Designing a minibinder against AP complex subunit sigma

This site on AP complex subunit sigma poses a problem of mixed chemistry. Exposed hydrophobic side chains lie beside acidic and basic residues and stretches of accessible backbone. A binder has to cover the oily surface while compensating any polar group that it takes away from water. Every structure and binding effect described here, however reasonable it looks, is computed rather than measured.

The target sequence is: MIHFILLFSRQGKLRLQKWYITLPDKERKKITREIVQIILSRGHRTSSFVDWKELKLVYKRYASLYFCCAIENQDNELLTLEIVHRYVELLDKYFGNVCELDIIFNFEKAYFILDEFIIGGEIQETSKKIAVKAIEDSDMLQEEL

The starting design, a helical minibinder of 85 residues, is: DERERMKQILERFLRRKDKKIAKKLVRLLIRQEGLPDSNVRYFMEQLKDYDGDEFFEDLADLLLDYFERKGLAAEILEALFEKAQ

Predicted starting complex, target first:
Amino acid sequence: MIHFILLFSRQGKLRLQKWYITLPDKERKKITREIVQIILSRGHRTSSFVDWKELKLVYKRYASLYFCCAIENQDNELLTLEIVHRYVELLDKYFGNVCELDIIFNFEKAYFILDEFIIGGEIQETSKKIAVKAIEDSDMLQEEL
Amino acid sequence: DERERMKQILERFLRRKDKKIAKKLVRLLIRQEGLPDSNVRYFMEQLKDYDGDEFFEDLADLLLDYFERKGLAAEILEALFEKAQ
């Protein structure tokens, strides 16, 4: 199960948040600050995966945006990373050269597009099939090279 | 260059730190995108916890990134600010 999703800038400004677990606003802000600090302190060439408390953080930078997804230890982190990529890809197709201001101006659309991939902390089955195929196609390309 | 021209425009119009001008500019951009005025309130709410200069620094960075990513000319930014006054 995905616990939460955070989009934030290189300066650490939160642009979008989705919480699939119930937490008080104080706790959400505390977690957000901690996660942002951990991710932004990491070097440019570190992995997209960070252990944090009882969760795994799956994150990726896309231009000026960082996308972070917190999942349980039994969850598939590669599938999660592919879903993150697909979401940003769809934003980029919709907005054209997507930037932070697009997300802020169009928050309802950004949340609606996110719900195409993830509802109730669960990756949608059609999105899983597409993501699994993309992973399989990437592995096949590597074998040919 | 075009980035420096945009920075100069942003400095000139945002140095007074007038939140009314900033809100009018945001409204003009939101309307240009065909979006409802309620999204202006949402934008302003996202920056409400900012303190002092932080609001205007983030707004400047957002506008600069937007114009660069969209390939918009600095003259358009200047015209939008003049209309917002």

In the starting model, the binder's Leu29, Ile30, Leu35 and Phe43 gather around target Phe105, while its Phe43, Leu62 and Tyr66 cover target Leu101. Binder helix 4 also carries Glu54, Asp58 and Lys70, which pair with target Lys13, Arg15 and Asp102, respectively. Each design below is made from, and compared with, the best design so far, called the parent. Substitutions are always in the binder.

1. With Ile30 to Phe and Glu54 to Arg, predicted engagement of the target wanes. In the parent, Ile30 rests against target Phe105 and Glu54 forms a salt bridge with target Lys13. The variant cannot be placed reliably, so its contacts are unknown. Crowding by the larger ring, repulsion between two positive side chains, or both could be responsible. The parent is kept.

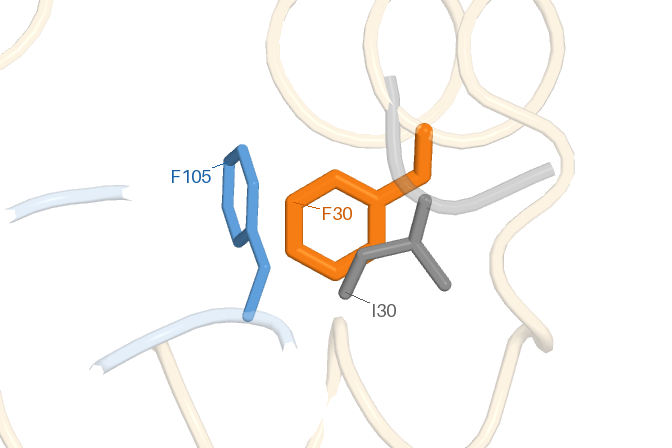
Ile30 to Phe beside target Phe105, with the old side chain in gray, the new one in orange and the target in blue. Only one of the repeated predictions is pictured each time, with dashes for its possible hydrogen bonds; only those that persist from model to model count as bonds in the text.

2. Tyr50 to Lys together with Tyr66 to Leu probably makes a far worse binder. Tyr50, in a loop, has no steady target contact in the parent, whereas Tyr66 on helix 4 lies against target Cys99 and Leu101. Leucine may cover that patch less well than a broad ring, but no dependable complex emerges, and the loop substitution may contribute too. Neither is retained.

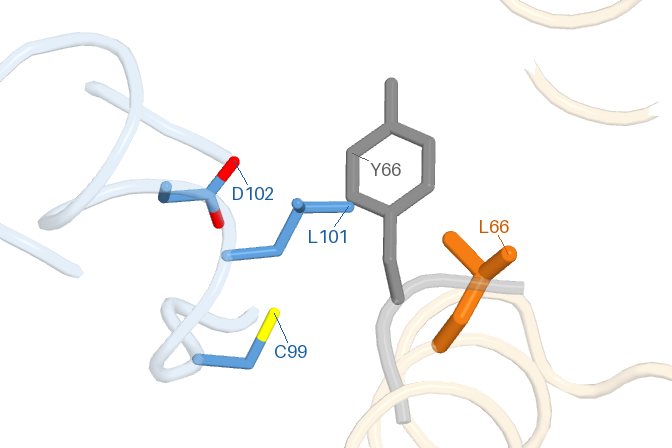
Tyr66 to Leu, with target Cys99, Leu101 and Asp102.

3. Should Ile9 to Val and Tyr42 to Asn be adopted, the target is expected to be held about equally tightly. Position 9 on helix 1 makes no steady target contact with either side chain. On helix 3, Asn42 sits against target Phe107 as the tyrosine does, which suggests that the ring is dispensable. Binder Arg69 adds a hydrogen bond to the backbone of target Val98, without evident net benefit. The parent stays.

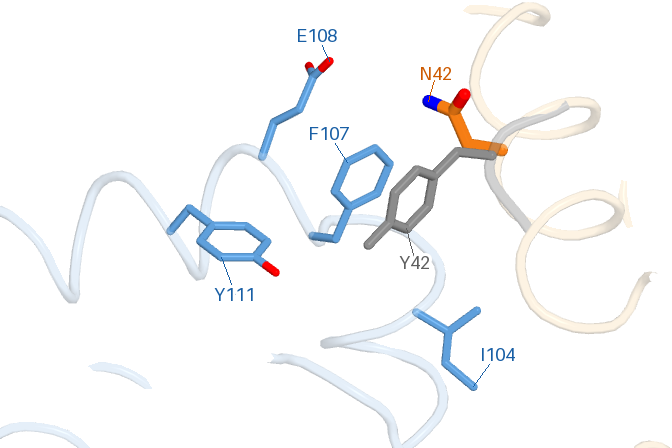
Tyr42 to Asn among target Ile104, Phe107, Glu108 and Tyr111.

4. In the design carrying Asn39 to Ala and Asp58 to Glu, modelled engagement falls sharply. Alanine cannot make the side-chain hydrogen bond that Asn39 offers to the backbone of target Phe105. Glutamate keeps the charge of Asp58, but its extra length might misalign the salt bridge with target Arg15. The binding arrangement is uncertain and the two effects cannot be separated. Both substitutions are dropped.

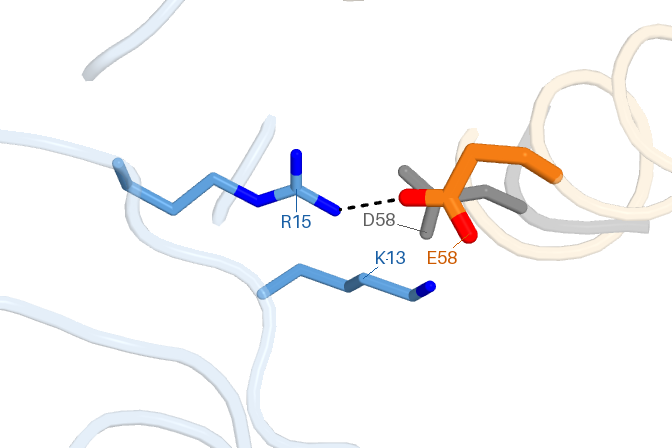
Asp58 to Glu near target Lys13 and Arg15.

5. Leu35 to Gln is predicted to give a worse binder. This loop residue gives up its contact with target Phe105 and hydrogen-bonds to target Asn106 instead, while binder Arg69 gains hydrogen bonds to the target backbone at Asn97 and Val98. Such bonds partly just replace bonds to water, so they may not repay the lost hydrophobic contact. Leu35 remains.

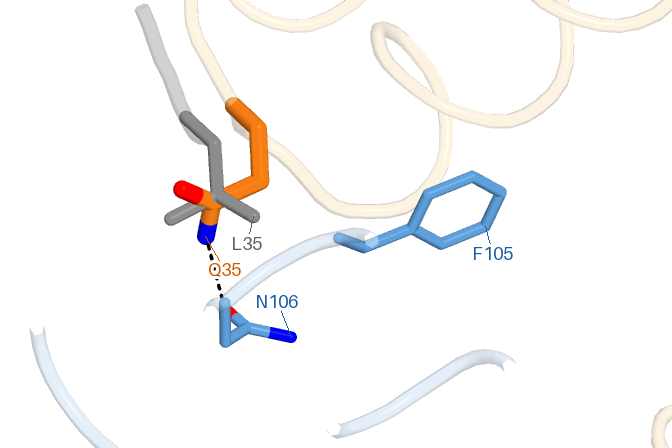
Leu35 to Gln beside target Phe105 and Asn106.

6. Should Leu35 to His be adopted, the predicted hold on the target will be weaker. Histidine keeps contact with target Phe105 and hydrogen-bonds to target Asn106. Binder Tyr42 also reaches target Ile104, and Arg69 gains the same backbone bonds as in design 5. These contacts do not explain the decline, although both results fit a preference for a nonpolar residue at position 35. The parent is unchanged.

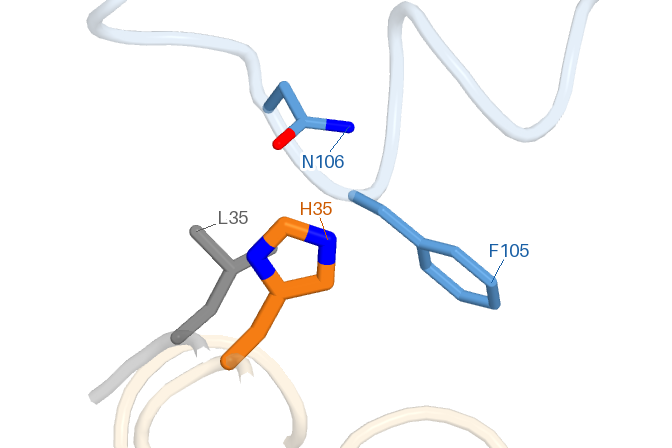
Leu35 to His beside target Phe105 and Asn106.

7. With Leu62 to Phe, computed engagement drops steeply. Leu62 occupies a central spot on helix 4, touching target Arg15, Glu100, Leu101 and Ile104, and the variant finds no convincing placement. Since phenylalanine is also hydrophobic, the likely difficulty is shape: a large, flat ring may not fit where a branched leucine does. Leucine is retained.

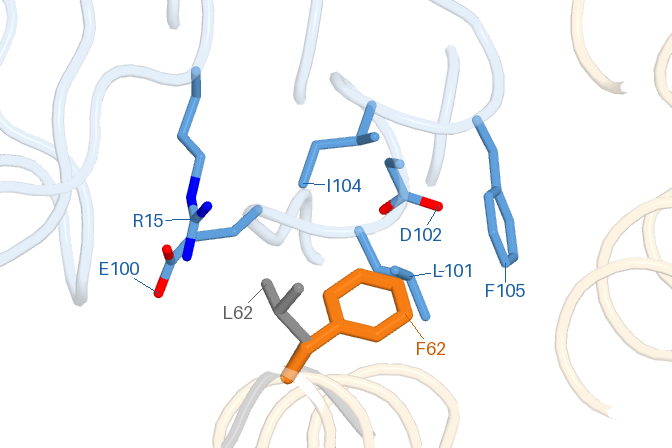
Leu62 to Phe, overlaid on the parent's pose, with target Arg15, Glu100, Leu101 and Ile104.

8. Arg69 to Lys with Lys70 to Pro probably yields a much poorer binder. In the parent, Arg69 lies against target Asn97 and Cys99, while Lys70 pairs with target Asp102 and hydrogen-bonds to the backbone of target Phe95 and Gly96. Proline removes that charged group and tends to disrupt helices. It is a natural suspect, but the complex is uncertain and the change at position 69 cannot be cleared. Neither goes forward.

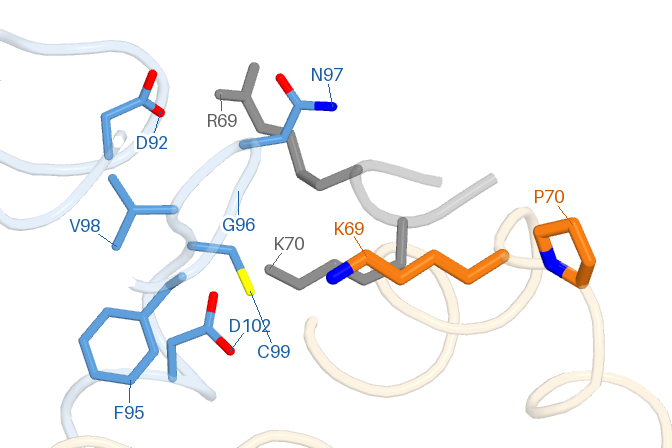
Arg69 to Lys and Lys70 to Pro, overlaid on the parent's pose, near target Phe95, Gly96, Asn97, Cys99 and Asp102.

9. If Ile30 to Trp is adopted, the target is expected to be held more weakly. Ile30 on helix 2 belongs to the cluster around target Phe105, and no trustworthy contacts can be assigned to its replacement. Tryptophan may be too bulky for the cluster, a reading also consistent with the phenylalanine in design 1. Ile30 stays.

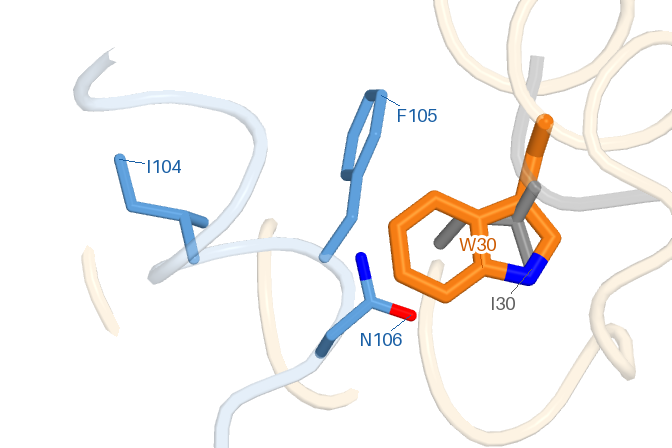
Ile30 to Trp, with target Ile104, Phe105 and Asn106.

10. Predicted engagement by the Glu54 to Ser variant wanes greatly. Serine is short and neutral, so it cannot keep the salt bridge to target Lys13, and the model settles on no clear binding mode. The acid appears to matter. Charge alone, however, does not explain why design 1, with arginine here alongside another substitution, suffers less. The parent keeps Glu54.

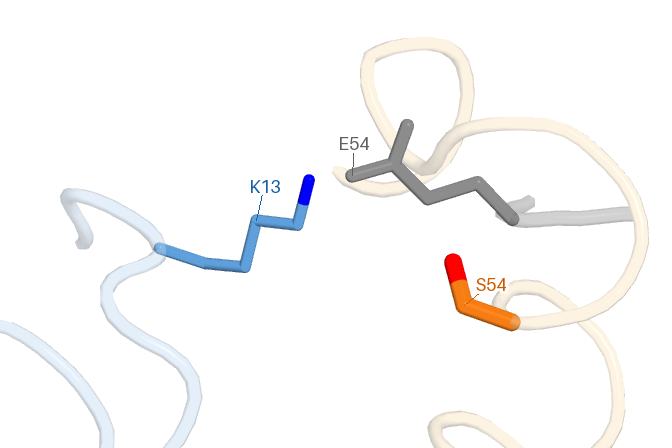
Glu54 to Ser beside target Lys13.

11. Asp65 to Trp combined with Arg69 to Pro is predicted to make a far worse binder. Replacing Asp65 removes a negative charge close to target Glu100, but introduces a very large ring. Proline, meanwhile, removes the side chain that meets target Asn97 and Cys99, and may distort helix 4. With no reliable complex to inspect, either could be at fault, and both are discarded.

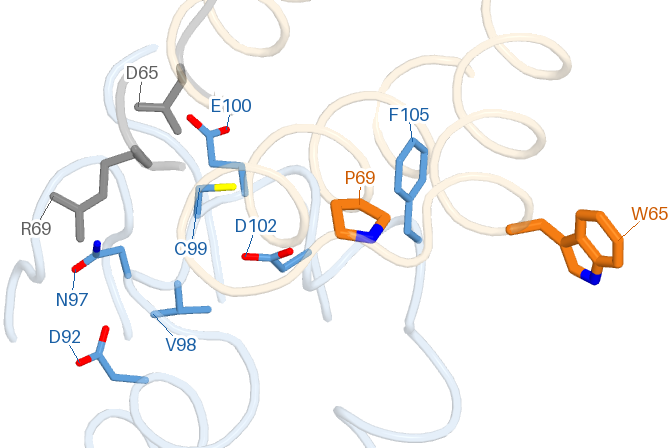
Asp65 to Trp and Arg69 to Pro, overlaid on the parent's pose, near target Asn97, Cys99 and Glu100.

12. Should Leu29 to Glu be adopted, the modelled grip on the target will be much weaker. Leu29 on helix 2 touches target Phe105 in the parent, but where the glutamate would sit is unresolved. A carboxylate is costly to remove from water, and it could disturb either the hydrophobic contact or the binder's own packing. Leu29 is kept.

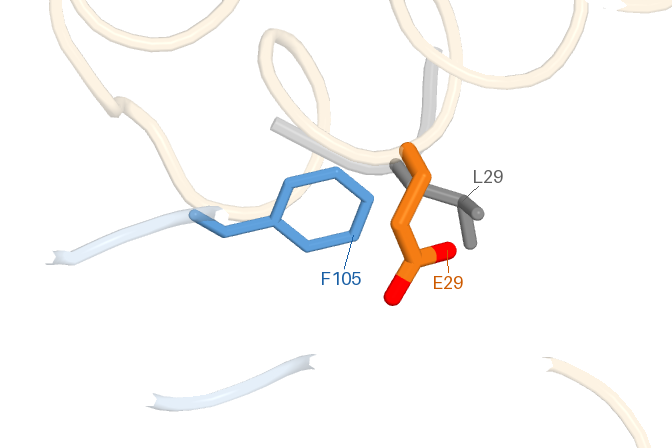
Leu29 to Glu near target Phe105.

13. With Asn39 to Asp and Phe43 to Trp, both on helix 3, computed engagement declines severely. Aspartate lacks the amide with which Asn39 can donate a hydrogen bond to the backbone of target Phe105. Tryptophan may overfill the space that Phe43 occupies among target Leu101, Ile104 and Phe105. The variant has no well-defined placement, and blame cannot be divided. The parent stands.

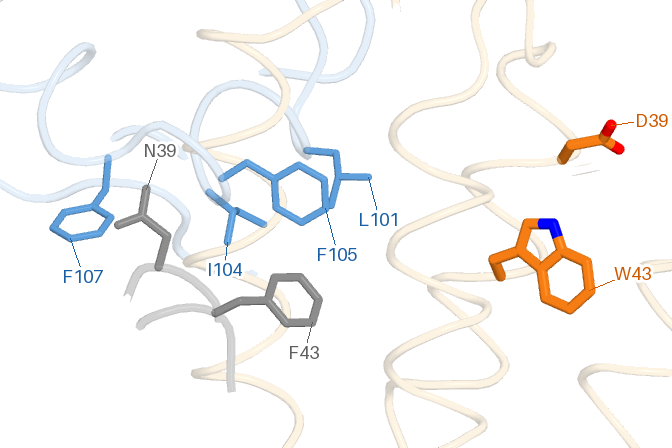
Asn39 to Asp and Phe43 to Trp, overlaid on the parent's pose, with target Leu101, Ile104, Phe105 and Phe107.

14. Ile30 to Lys probably produces a far worse binder. A charged side chain replaces a nonpolar neighbor of target Phe105, and no credible complex results. The loss exceeds that with tryptophan, suggesting that this position tolerates a positive charge even less than extra bulk. The substitution is rejected.

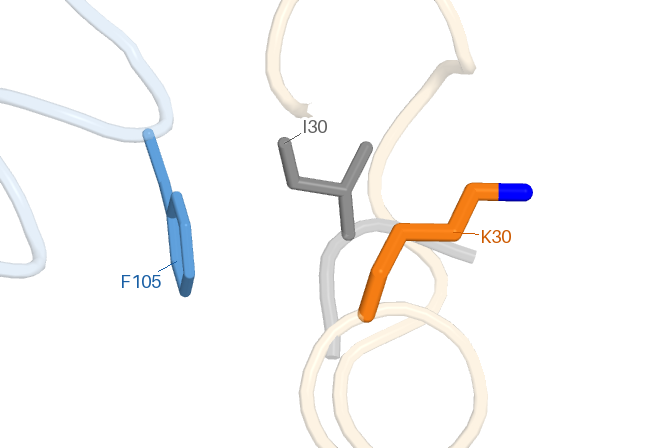
Ile30 to Lys beside target Phe105.

15. If Glu54 to Arg and Leu62 to Glu are adopted, the target is predicted to be held far more weakly. Judging from the parent, since the variant's contacts are uncertain, arginine would face the like charge of target Lys13. Glutamate would lie against hydrophobic target Leu101 and Ile104, close to acidic target Glu100. Both mismatches are plausible causes, and neither substitution is kept.

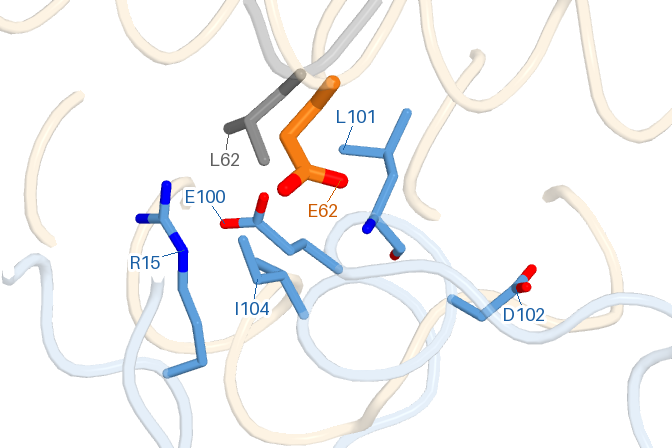
Leu62 to Glu, overlaid on the parent's pose, among target Arg15, Glu100, Leu101 and Ile104.

16. With Ile30 to Lys and Lys70 to Ala, modelled engagement weakens greatly. Lysine again replaces a nonpolar partner of target Phe105, while alanine cannot reproduce the bonds from Lys70 to target Asp102 and the nearby backbone. No clear binding mode appears. Because Ile30 to Lys is very damaging alone, this design says little about position 70. The parent is retained.

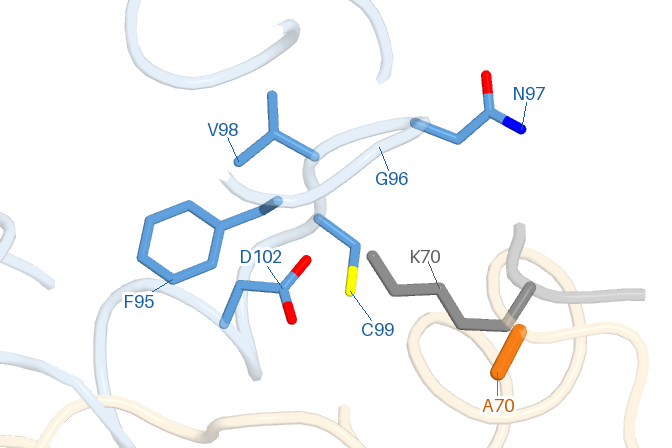
Lys70 to Ala, overlaid on the parent's pose, near target Phe95, Gly96 and Asp102.

17. Leu63 to Phe with Arg69 to Phe is expected to give a much worse binder. Leu63 has no steady target contact, so any effect there may come through the binder's own packing. At position 69, a rigid, nonpolar ring replaces a flexible, charged partner of target Asn97 and Cys99. The complex is too uncertain to distinguish these explanations, and both substitutions are set aside.

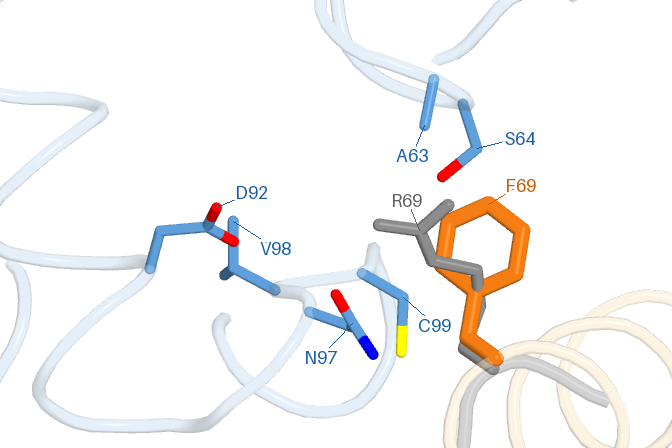
Arg69 to Phe, with target Asp92, Asn97, Val98 and Cys99.

18. Should Tyr42 to Asn and Leu47 to Met be adopted, the target is predicted to be held more tightly. Asn42 keeps the contact with target Phe107 and adds hydrogen bonds to target Glu108 and the backbone of target Phe105. Further along helix 3, Met47 grazes target Arg15 and Ile104, where leucine has no steady contact. Binder Gln46 and Arg69 gain hydrogen bonds to the target backbone at Arg15 and Val98, respectively, although Leu62 loses contact with target Arg15 and binder Glu33 approaches the like charge of target Asp102. Asn42 brings no gain in design 3, so methionine may help helix 3 settle against the target, but neither substitution is tested alone. This design becomes the parent.

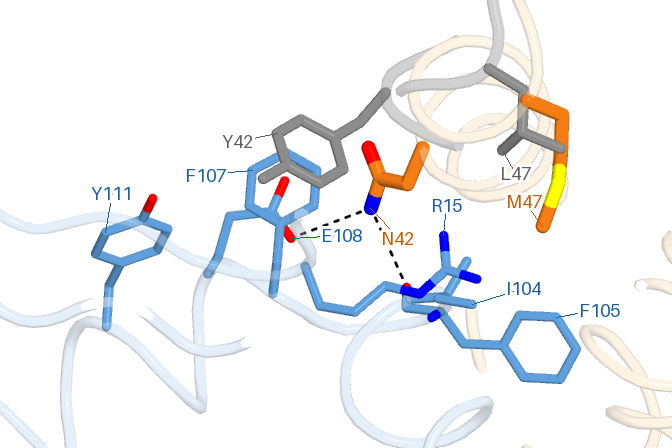
Tyr42 to Asn and Leu47 to Met, with target Arg15, Ile104, Phe105, Phe107 and Glu108.

19. With Asp65 to Glu added to the new parent, predicted engagement intensifies. Aspartate only brushes target Ser64, Cys99 and Glu100. Glutamate, one methylene longer, hydrogen-bonds to target Ser64 and the backbone of target Glu100, and rests on target Cys99. The added reach seems to outweigh the nearby negative charge of Glu100. Elsewhere, binder Asn39 and Met47 settle against target Phe105 and Ile104, respectively, and Glu33 is no longer close to target Asp102. Binder Leu29 loses its contact with Phe105, and Gln46 its bond to Arg15. The substitution is kept.

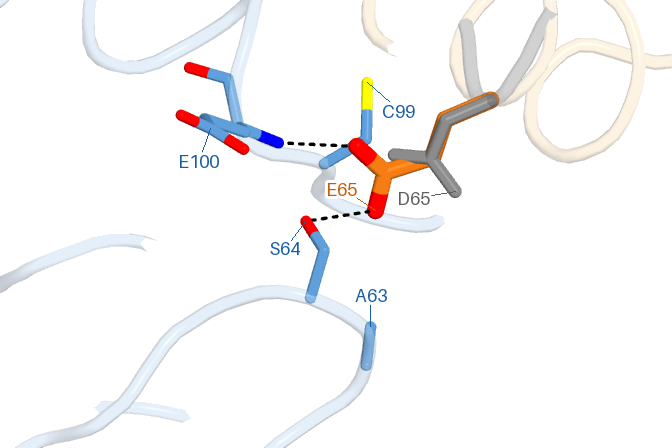
Asp65 to Glu, with target Ala63, Ser64, Cys99 and Glu100.

The best design overall is design 19, which carries Tyr42 to Asn, Leu47 to Met and Asp65 to Glu. It is predicted to bind far better than the starting design, and its interface is modelled with confidence.

Its sequence is: DERERMKQILERFLRRKDKKIAKKLVRLLIRQEGLPDSNVRNFMEQMKDYDGDEFFEDLADLLLEYFERKGLAAEILEALFEKAQ

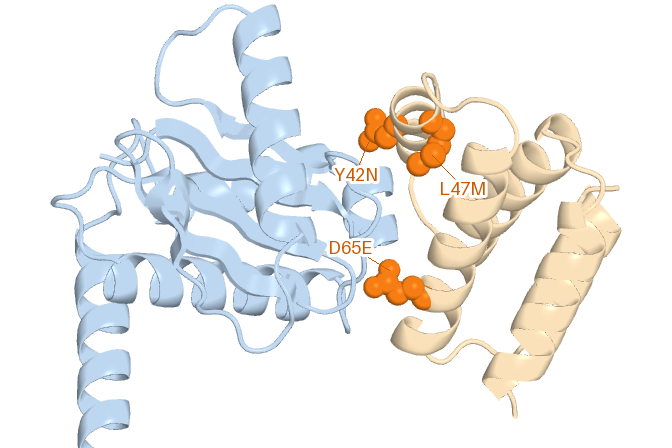
The final complex, with the target in pale blue, the binder in pale orange and the side chains that differ from the start as orange spheres.

The predictions favor a closely fitted hydrophobic center over target Leu101, Ile104 and Phe105. In the final model, binder Val26, Ile30, Leu35 and Asn39 surround Phe105, Phe43 touches all three, and Leu62 and Tyr66 extend the cover over Leu101. Single substitutions support medium-sized aliphatic side chains at positions 30, 35 and 62. They argue against large rings at 30 and 62, polar residues at 35, and lysine at 30 or glutamate at 29, even though Leu29 ends up without a steady target contact. The case for keeping Asn39, Phe43 and Tyr66 is less direct, resting on their contacts and on paired substitutions.

Around that center, the predictions favor polar side chains with suitable charge and reach. These are an acid at binder position 54 for target Lys13, and glutamate at 65 for target Ser64 and the Glu100 backbone. On helix 3, the favored combination is Asn42, bonding to target Glu108 and the Phe105 backbone, with Met47 against target Ile104. Binder Arg69 and Lys70 pair with target Asp92 and Asp102 and bond to the loop between them, so they seem worth preserving, and proline there worth avoiding, though neither position is varied alone. Extra hydrogen bonds do not by themselves ensure a better prediction: the favored designs add them while keeping the hydrophobic side chains around target Phe105.